# Minibinder replacements against a rhodanese domain-containing protein

The target was a rhodanese domain-containing protein from leotiomyceta.

Target sequence: MTEHPAQPDLAQAPTHAKTNGVSEQPWHAAYPKARSEPATISRQEVLRLLKSDTGPGETFVLVDLRRTDYEGGTIMGSINLPAQSLHPTIPSLYSLFEAAGVNLVIWYCGSSRGRGNRAAAWFADYISEQNNTDMRSLVLADGIKGWAAEGGEFVQYMQEYDASKWE

Starting binder sequence: MARREARRRRRQLRRLMARLRRLAYRLRNGGGGTRVDSRELTEQVMEVMELIGQFSEEEKEEKREEIEELARLFKLVLRRMYRRRR

In silico complex, binder last:
Amino acid sequence: MTEHPAQPDLAQAPTHAKTNGVSEQPWHAAYPKARSEPATISRQEVLRLLKSDTGPGETFVLVDLRRTDYEGGTIMGSINLPAQSLHPTIPSLYSLFEAAGVNLVIWYCGSSRGRGNRAAAWFADYISEQNNTDMRSLVLADGIKGWAAEGGEFVQYMQEYDASKWE
Amino acid sequence: MARREARRRRRQLRRLMARLRRLAYRLRNGGGGTRVDSRELTEQVMEVMELIGQFSEEEKEEKREEIEELARLFKLVLRRMYRRRR
Repeated sequence: MTEHPAQPDLAQAPTHAKTNGVSEQPWHAAYPKARSEPATISRQEVLRLLKSDTGPGETFVLVDLRRTDYEGGTIMGSINLPAQSLHPTIPSLYSLFEAAGVNLVIWYCGSSRGRGNRAAAWFADYISEQNNTDMRSLVLADGIKGWAAEGGEFVQYMQEYDASKWE
Repeated sequence: MARREARRRRRQLRRLMARLRRLAYRLRNGGGGTRVDSRELTEQVMEVMELIGQFSEEEKEEKREEIEELARLFKLVLRRMYRRRR
């Protein structure tokens, strides 16, 4: 568990449900529900960006949200920011990306249906609150699982690739 | 209380920035025996950004130069992590 954020409206670490004894509260239950519906970006479009003359960190950034499932490799040039500790860091992350000239922030996890969507939406909300019309927050469709499953050139653009983890 | 806390934050910021500048120097000059982990360096950049976020809004504007320096380091780190496939 990461320490609690400095922002006054951010919730503490997720609390465990006491009532059913079956499952704990989702990690995101302690945080506000996102208001945005994040746009998606295809793996083919992300590959095109990686192959362009502009590399990661110039105008776009890839963020891998995996924590305990962070294995088998990741997309080349990405940063790893586990989703479970992301929400309180968003203002600082936004400031860093803005100062770096990043216009496109691309989030992914395994399939991008839970963590990826939520992170992209949270960040999109913050971008909107800053009245920034130059930056977009997108989720990579089908996540790293989809990326690895395509094989071929997509795997060539992964770092620390381990085929045994994708079977 | 506020003055003491702000002074402590400024000292911490100077210390962390000095450490990052030394790491950046080693990264740029190819310190052969000491490999800087890109993930570790990214985490340190984020640590400093979080510290800057604790300053008052007026003080944050004074830290624009530091933020820009952190952004340049971030881009350098990502470029080092990423090389066009050959």

All structures and outcomes below are predictions from a structural model, and none has been verified by measurement.

## 1. R8E and T42S

For R8E with T42S, the computed result was weaker binding than the starting design, which remained the baseline. Binder position 8, in helix 1, made no steady target contact as either Arg or Glu. In helix 2, Thr42 had packed against target Ile79, whereas Ser42 lay against the neighboring Asn80 and hydrogen-bonded to its backbone. Losing the threonine methyl group may have cost nonpolar contact, but neither replacement was tested alone.

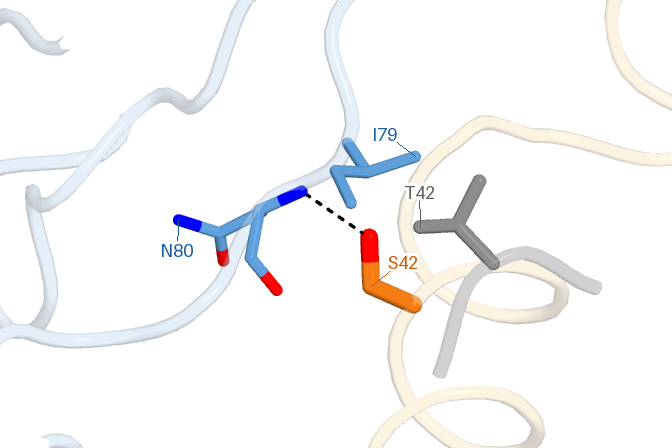
T42S near target Ile79 and Asn80, with the old binder laid onto the new pose, the old side chain gray, the new one orange and target residues blue. Each close-up shows one of several predicted models, with close polar atoms joined by dashes; only those that persist from model to model count as bonds in the text.

## 2. V45W

The V45W mutant, built from the baseline, was predicted to be the weaker binder. Val45 in binder helix 2 had rested on target Leu96. Tryptophan reached Ile79 as well, but the pose shifted and binder Met49 lost contact with target Ser95. The indole ring suited this hydrophobic patch chemically, yet may have been too bulky for it.

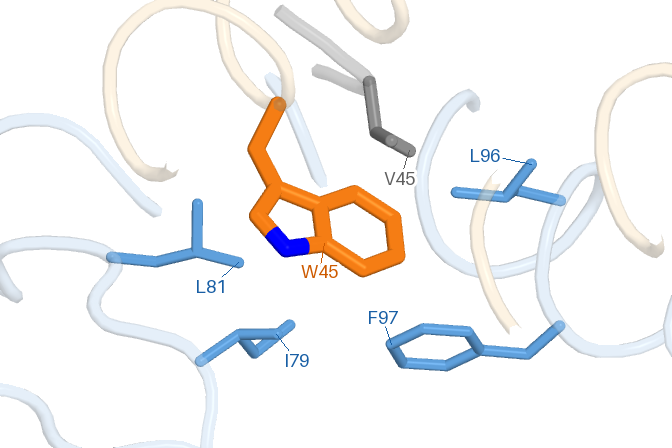
V45W among target Ile79, Leu81, Leu96 and Phe97, with the old binder laid onto the new pose.

## 3. F74L

F74L left predicted binding about unchanged and was not kept. Phe74 in binder helix 3 had lain against target Val61, Ile79, Leu96 and Phe97, while the smaller leucine retained only Leu96. The binder moved, bringing its Val45 onto target Leu81 and its Ser38 into a hydrogen bond with target Tyr70, which may have offset the loss.

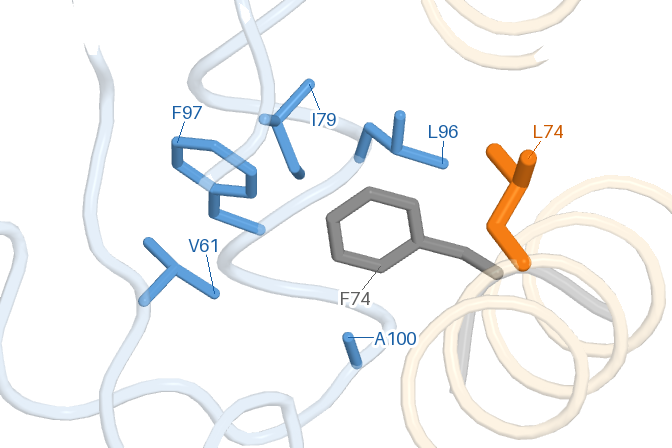
F74L with target Val61, Ile79, Leu96, Phe97 and Ala100.

## 4. K60W

Under K60W, the modelled affinity fell below that of the baseline. Lys60 in binder helix 3 had no steady partner on the target, and tryptophan packed against target Ser95 in a shifted pose. A small polar serine offers little surface to bury a large aromatic ring, which may be why the added contact did not help.

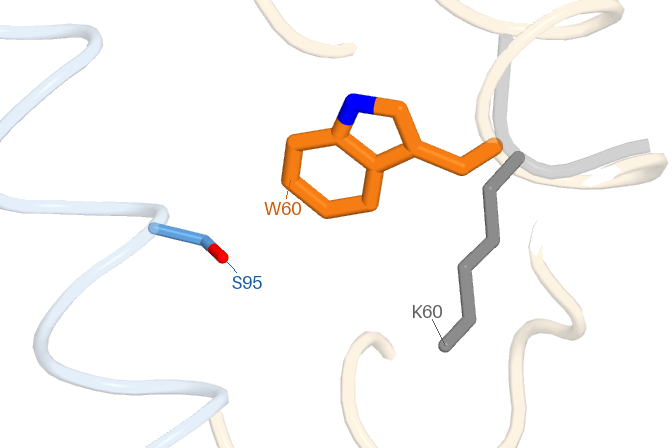
K60W beside target Ser95.

## 5. R79N

With R79N in place, the baseline was expected to remain the better binder. Arg79 in binder helix 3 had formed a salt bridge with Glu58 in a target loop, and the shorter, neutral asparagine had no lasting contact. The pose also changed, placing binder Asp37 near the like-charged target Glu160, although binder Arg39 formed a salt bridge with that same glutamate.

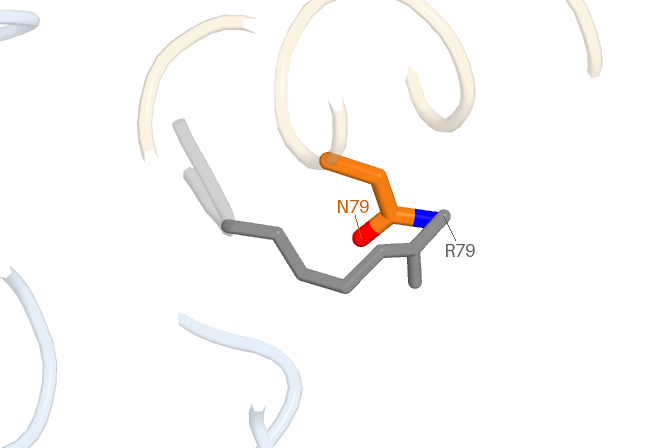
R79N, with the old binder laid onto the new pose and no target residue close enough to be drawn.

## 6. V36F and L78I

The mutant carrying V36F and L78I was expected to bind about as tightly as the baseline, which stayed in place. Val36, in a binder loop, had been clear of the target, and phenylalanine only grazed target Glu160. In helix 3, Ile78 met the same target residues as Leu78 had: Pro56, Gly57 and Ile79. Although the pose shifted, either aliphatic side chain seemed able to cover this patch.

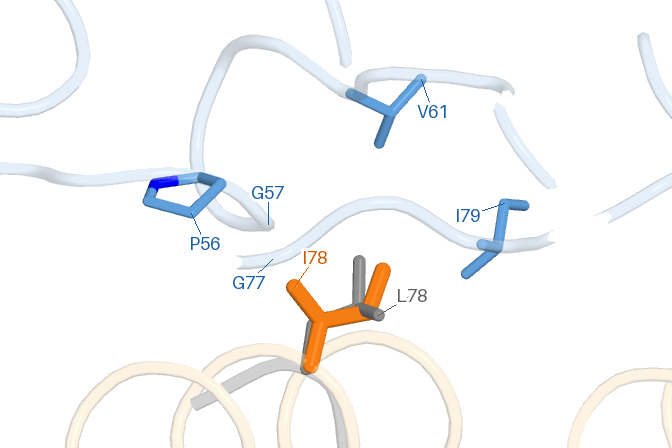
L78I with target Pro56, Gly57, Val61, Gly77 and Ile79.

## 7. R79E

For R79E, computed binding was essentially unaltered, and the baseline stood. The charge reversal removed the salt bridge to target Glu58. In the shifted pose, binder Arg35 settled on target Met76 and the backbone of binder Val36 hydrogen-bonded to target Gln159. Since R79N had also removed the bridge, its loss alone could not explain why that mutant fared worse.

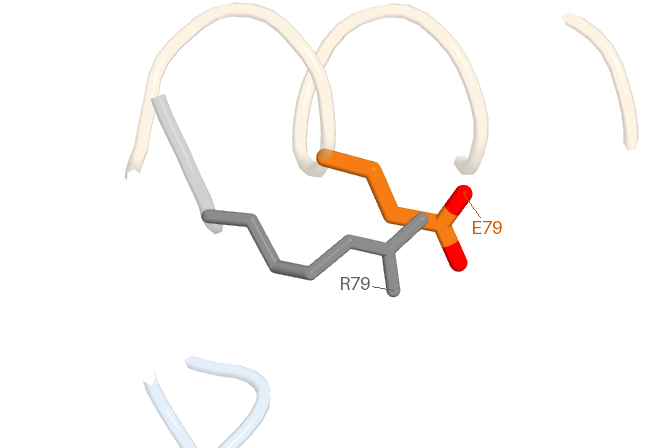
R79E, with the old binder laid onto the new pose and no target residue near enough to be shown.

## 8. R79K and R85M

Built from the baseline with R79K and R85M, this mutant was the stronger binder in the prediction and became the new baseline. Lys79 preserved the salt bridge to target Glu58 and also packed against it. Farther along binder helix 3, Arg85 had touched target Met76 and Tyr157, while Met85 touched Met76 and Gln159. A flexible, uncharged side chain plausibly suited the nonpolar Met76, although the credit could not be divided between the replacements.

The pose shifted too, bringing binder Val45 onto target Ile79 and binder Met49 onto target Thr89. Binder Val45 left target Leu96, and binder Met46 left target Ser92 and Leu93, but those losses had occurred in every earlier mutant except for the Leu96 contact in V45W, so they said little about the outcome.

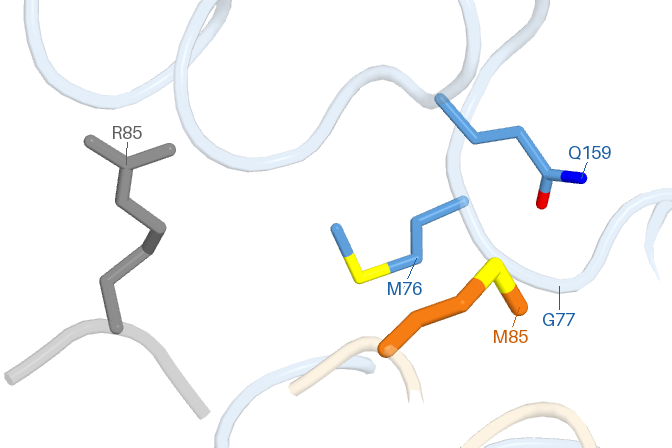
R85M near target Met76, Gly77 and Gln159, with the old binder laid onto the new pose.

## 9. M49I

M49I strengthened predicted binding and was carried forward, joining R79K and R85M in the baseline. Both methionine and isoleucine at this helix 2 position packed against target Thr89, Ser92 and Leu93 and made a backbone hydrogen bond to Ser92. The contacts therefore did not explain the gain. Possibly the stiffer, branched isoleucine fitted the target helix more snugly or gave up less freedom on binding.

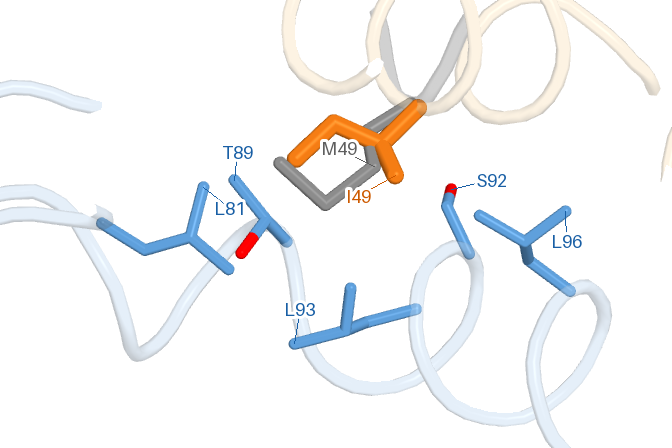
M49I with target Leu81, Thr89, Ser92, Leu93 and Leu96.

## 10. K79I

Under K79I, the computed affinity hardly moved, and lysine was retained. Isoleucine gave up the salt bridge and instead lay against target Gly57 and Glu58. Binder Arg83 took over the pairing with Glu58, and binder Lys75 hydrogen-bonded to that glutamate's backbone. Neighboring basic residues thus appeared able to stand in for position 79.

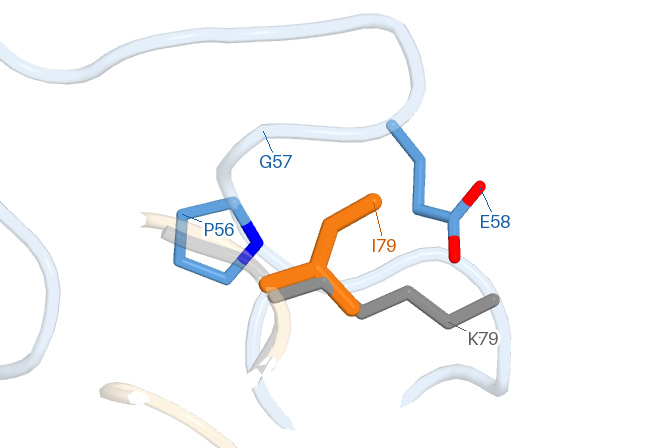
K79I beside target Pro56, Gly57 and Glu58.

## 11. M46F and I49Y

With M46F and I49Y introduced, the baseline was predicted to be the better binder by a wide margin. In binder helix 2, Met46 had rested on target Leu81, but Phe46 found no steady partner. Tyr49 kept only target Thr89, losing Leu93 and both the packing and the backbone hydrogen bond at Ser92. The rings probably fitted poorly where aliphatic side chains had sat, though their separate effects were unknown.

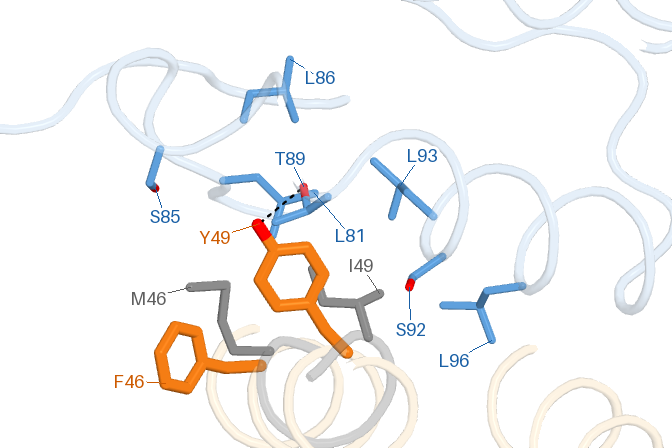
I49Y and M46F with target Leu81, Thr89, Ser92, Leu93 and Leu96 among the residues drawn.

## 12. M46Q

The M46Q mutant was expected to bind about as well as the baseline and was not adopted. Glutamine exchanged methionine's packing on target Leu81 for glancing contact with Asn80, Leu81 and Pro82. Tolerance of a polar residue of similar length suggested that hydrophobic packing at binder position 46 contributed little.

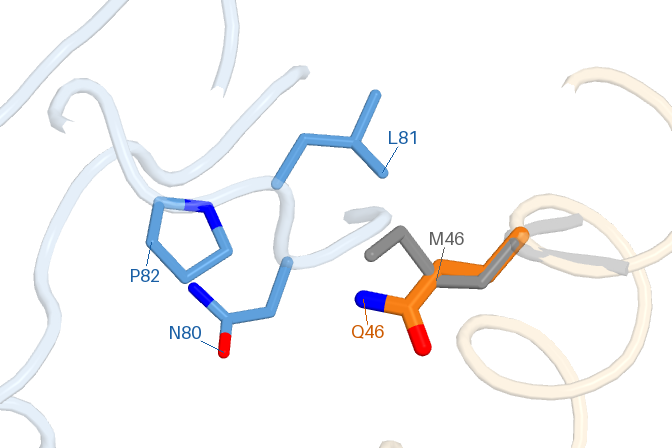
M46Q near target Asn80, Leu81 and Pro82.

## 13. I52N

For I52N, the calculation gave weaker binding than the baseline. Ile52 in binder helix 2 had packed against target Ser92, and asparagine kept that contact while adding a hydrogen bond. However, the pose shifted, and the backbones of binder Ile49 and Gly53 both lost their hydrogen bonds to Ser92. The new side-chain bond apparently did not make up for them.

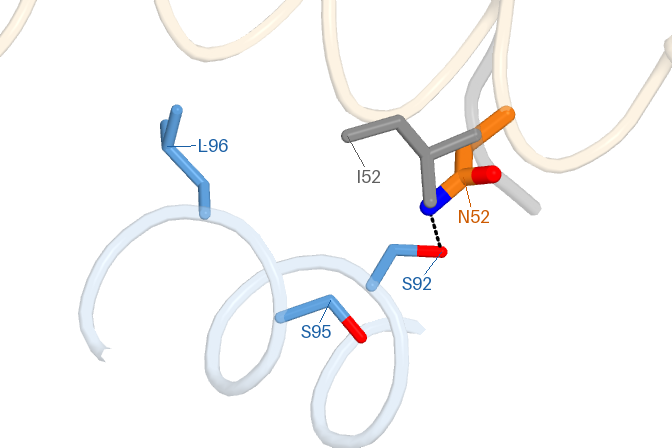
I52N with target Ser92, Ser95 and Leu96.

## 14. K60R and M85F

The mutant made from the baseline with K60R and M85F was predicted to be a much weaker binder. Binder Lys60 had brushed target Pro91, Ser92 and Ser95, and arginine brushed only Pro91 and Ser95. Phe85 met target Met76 and Gln159, just as methionine had, while binder Met46 lost target Leu81. These modest contact changes did not account for so large a drop, and neither replacement could be singled out.

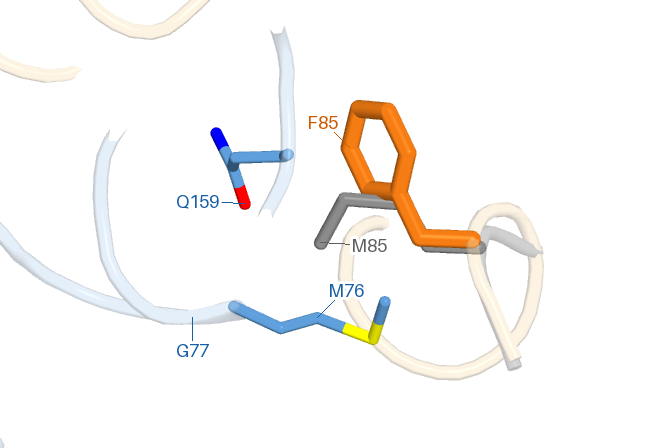
M85F with target Met76, Gly77 and Gln159.

## 15. E68K and A71M

Together, E68K and A71M greatly weakened predicted binding. In binder helix 3, Glu68 had lightly touched target Ala99, and lysine lost that contact. Ala71 had nestled against target Ala99 and Ala100, whereas methionine reached to Leu96 instead. Binder Phe74 lost target Phe97, and binder Ile49 and Ile52 lost their backbone hydrogen bond and packing, respectively, at target Ser92. Methionine may have wedged apart helices that alanine let approach closely, although the charge reversal could also have contributed.

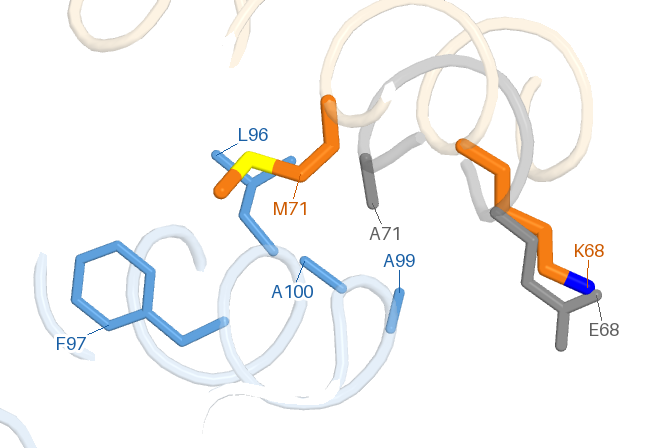
A71M and E68K with target Leu96, Phe97, Ala99 and Ala100.

## 16. I52Q

Under I52Q, the predicted affinity declined from the baseline. Glutamine only skimmed target Ser92, where isoleucine had packed, and binder Ile49 again lost its backbone hydrogen bond to that serine. Both amides tried at position 52 thus disturbed the same bond, suggesting that the nonpolar isoleucine helped seat helix 2.

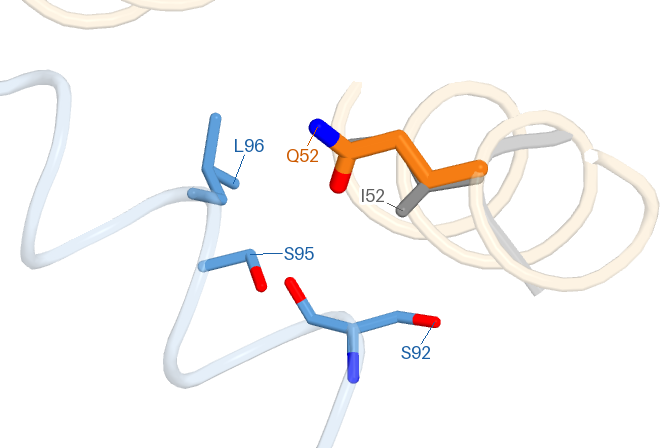
I52Q beside target Ser92, Ser95 and Leu96.

## 17. V45Y and R86M

With V45Y and R86M applied, the baseline was still modelled as the better binder. Tyr45 packed on target Ile79, as valine had. At the binder's C-terminus, Arg86 had touched target Met76 and Tyr157, but methionine kept only Tyr157. Binder Ile49 gained target Leu81 and stopped packing on Ser92. Extra bulk at position 45 may have nudged helix 2, though the loss at position 86 offered another explanation.

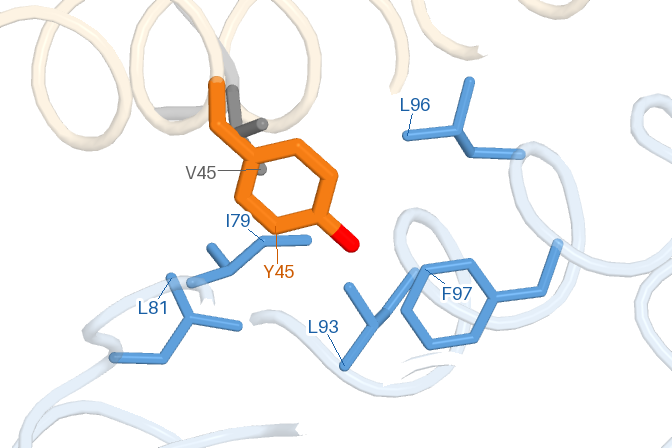
V45Y among target Ile79, Leu81, Leu93, Leu96 and Phe97.

## 18. V45M and R86F

The mutant combining V45M and R86F was expected to bind far more weakly than the baseline. Met45 extended beyond target Ile79 to Leu81 and Leu96, while Phe86 kept arginine's partners, Met76 and Tyr157. Meanwhile, binder Met46 lost target Leu81, binder Phe74 lost target Leu96, and binder Ile49 no longer packed on target Ser92. Met45 seemed to displace its neighbors from their partners, although a role for R86F could not be excluded.

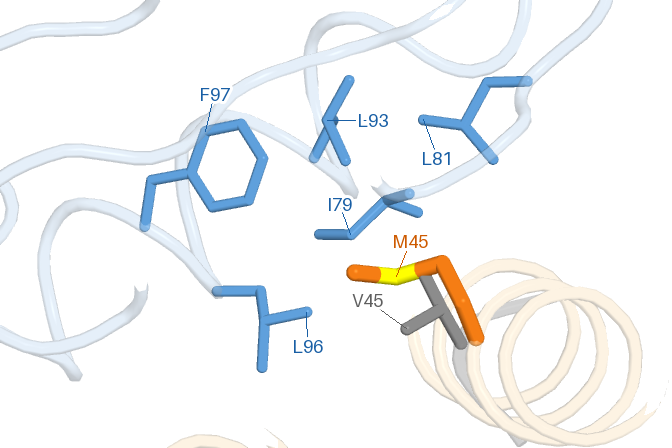
V45M among target Ile79, Leu81, Leu93, Leu96 and Phe97.

## Final design and target preferences

The best design was the mutant from section 9, carrying M49I, R79K and R85M. It had a confidently modelled interface and was predicted to bind more tightly than the starting design.

Final binder sequence: MARREARRRRRQLRRLMARLRRLAYRLRNGGGGTRVDSRELTEQVMEVIELIGQFSEEEKEEKREEIEELARLFKLVLKRMYRRMR

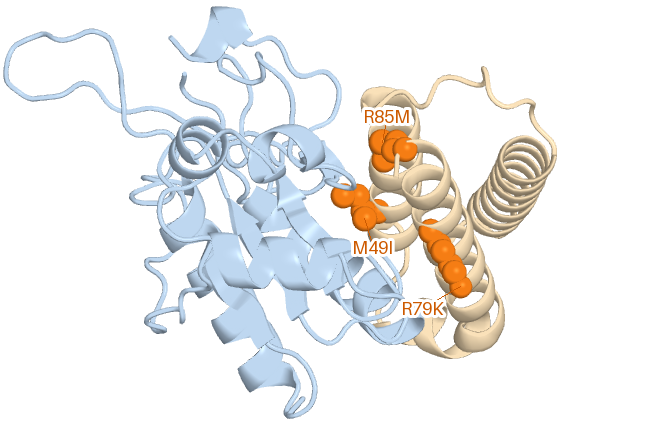
The whole final complex, with the target pale blue, the binder pale orange and the side chains that differ from the start as orange spheres.

Along binder helix 2, the predictions favored compact aliphatic residues: Val45 on target Ile79, Ile49 on target Thr89, Ser92 and Leu93, and Ile52 on Ser92. This arrangement let the backbones of binder Ile49 and Gly53 hydrogen-bond to Ser92. Binder position 46 accepted either methionine or glutamine.

Along helix 3, the favored design kept a small Ala71 against target Ala99 and Ala100, and hydrophobic residues at 74 and 78, where leucine and isoleucine, respectively, were tolerated in the starting design. Binder Tyr82, never varied, lay on target Pro56 and Met76 and hydrogen-bonded to the backbone of Leu50. Lys79 facing target Glu58 and Met85 on target Met76 were favored as a pair, although the salt bridge from position 79 appeared replaceable.

The predictions argued against larger side chains at binder position 45, amides at 52, tryptophan at 60 and asparagine at 79. Aromatics at 46, 49 and 85, methionine at 71 and replacement of Arg86 were also disfavored, but only on the evidence of double mutants. Overall, they favored side chains that fitted closely without displacing their neighbors over those that simply reached more of the target.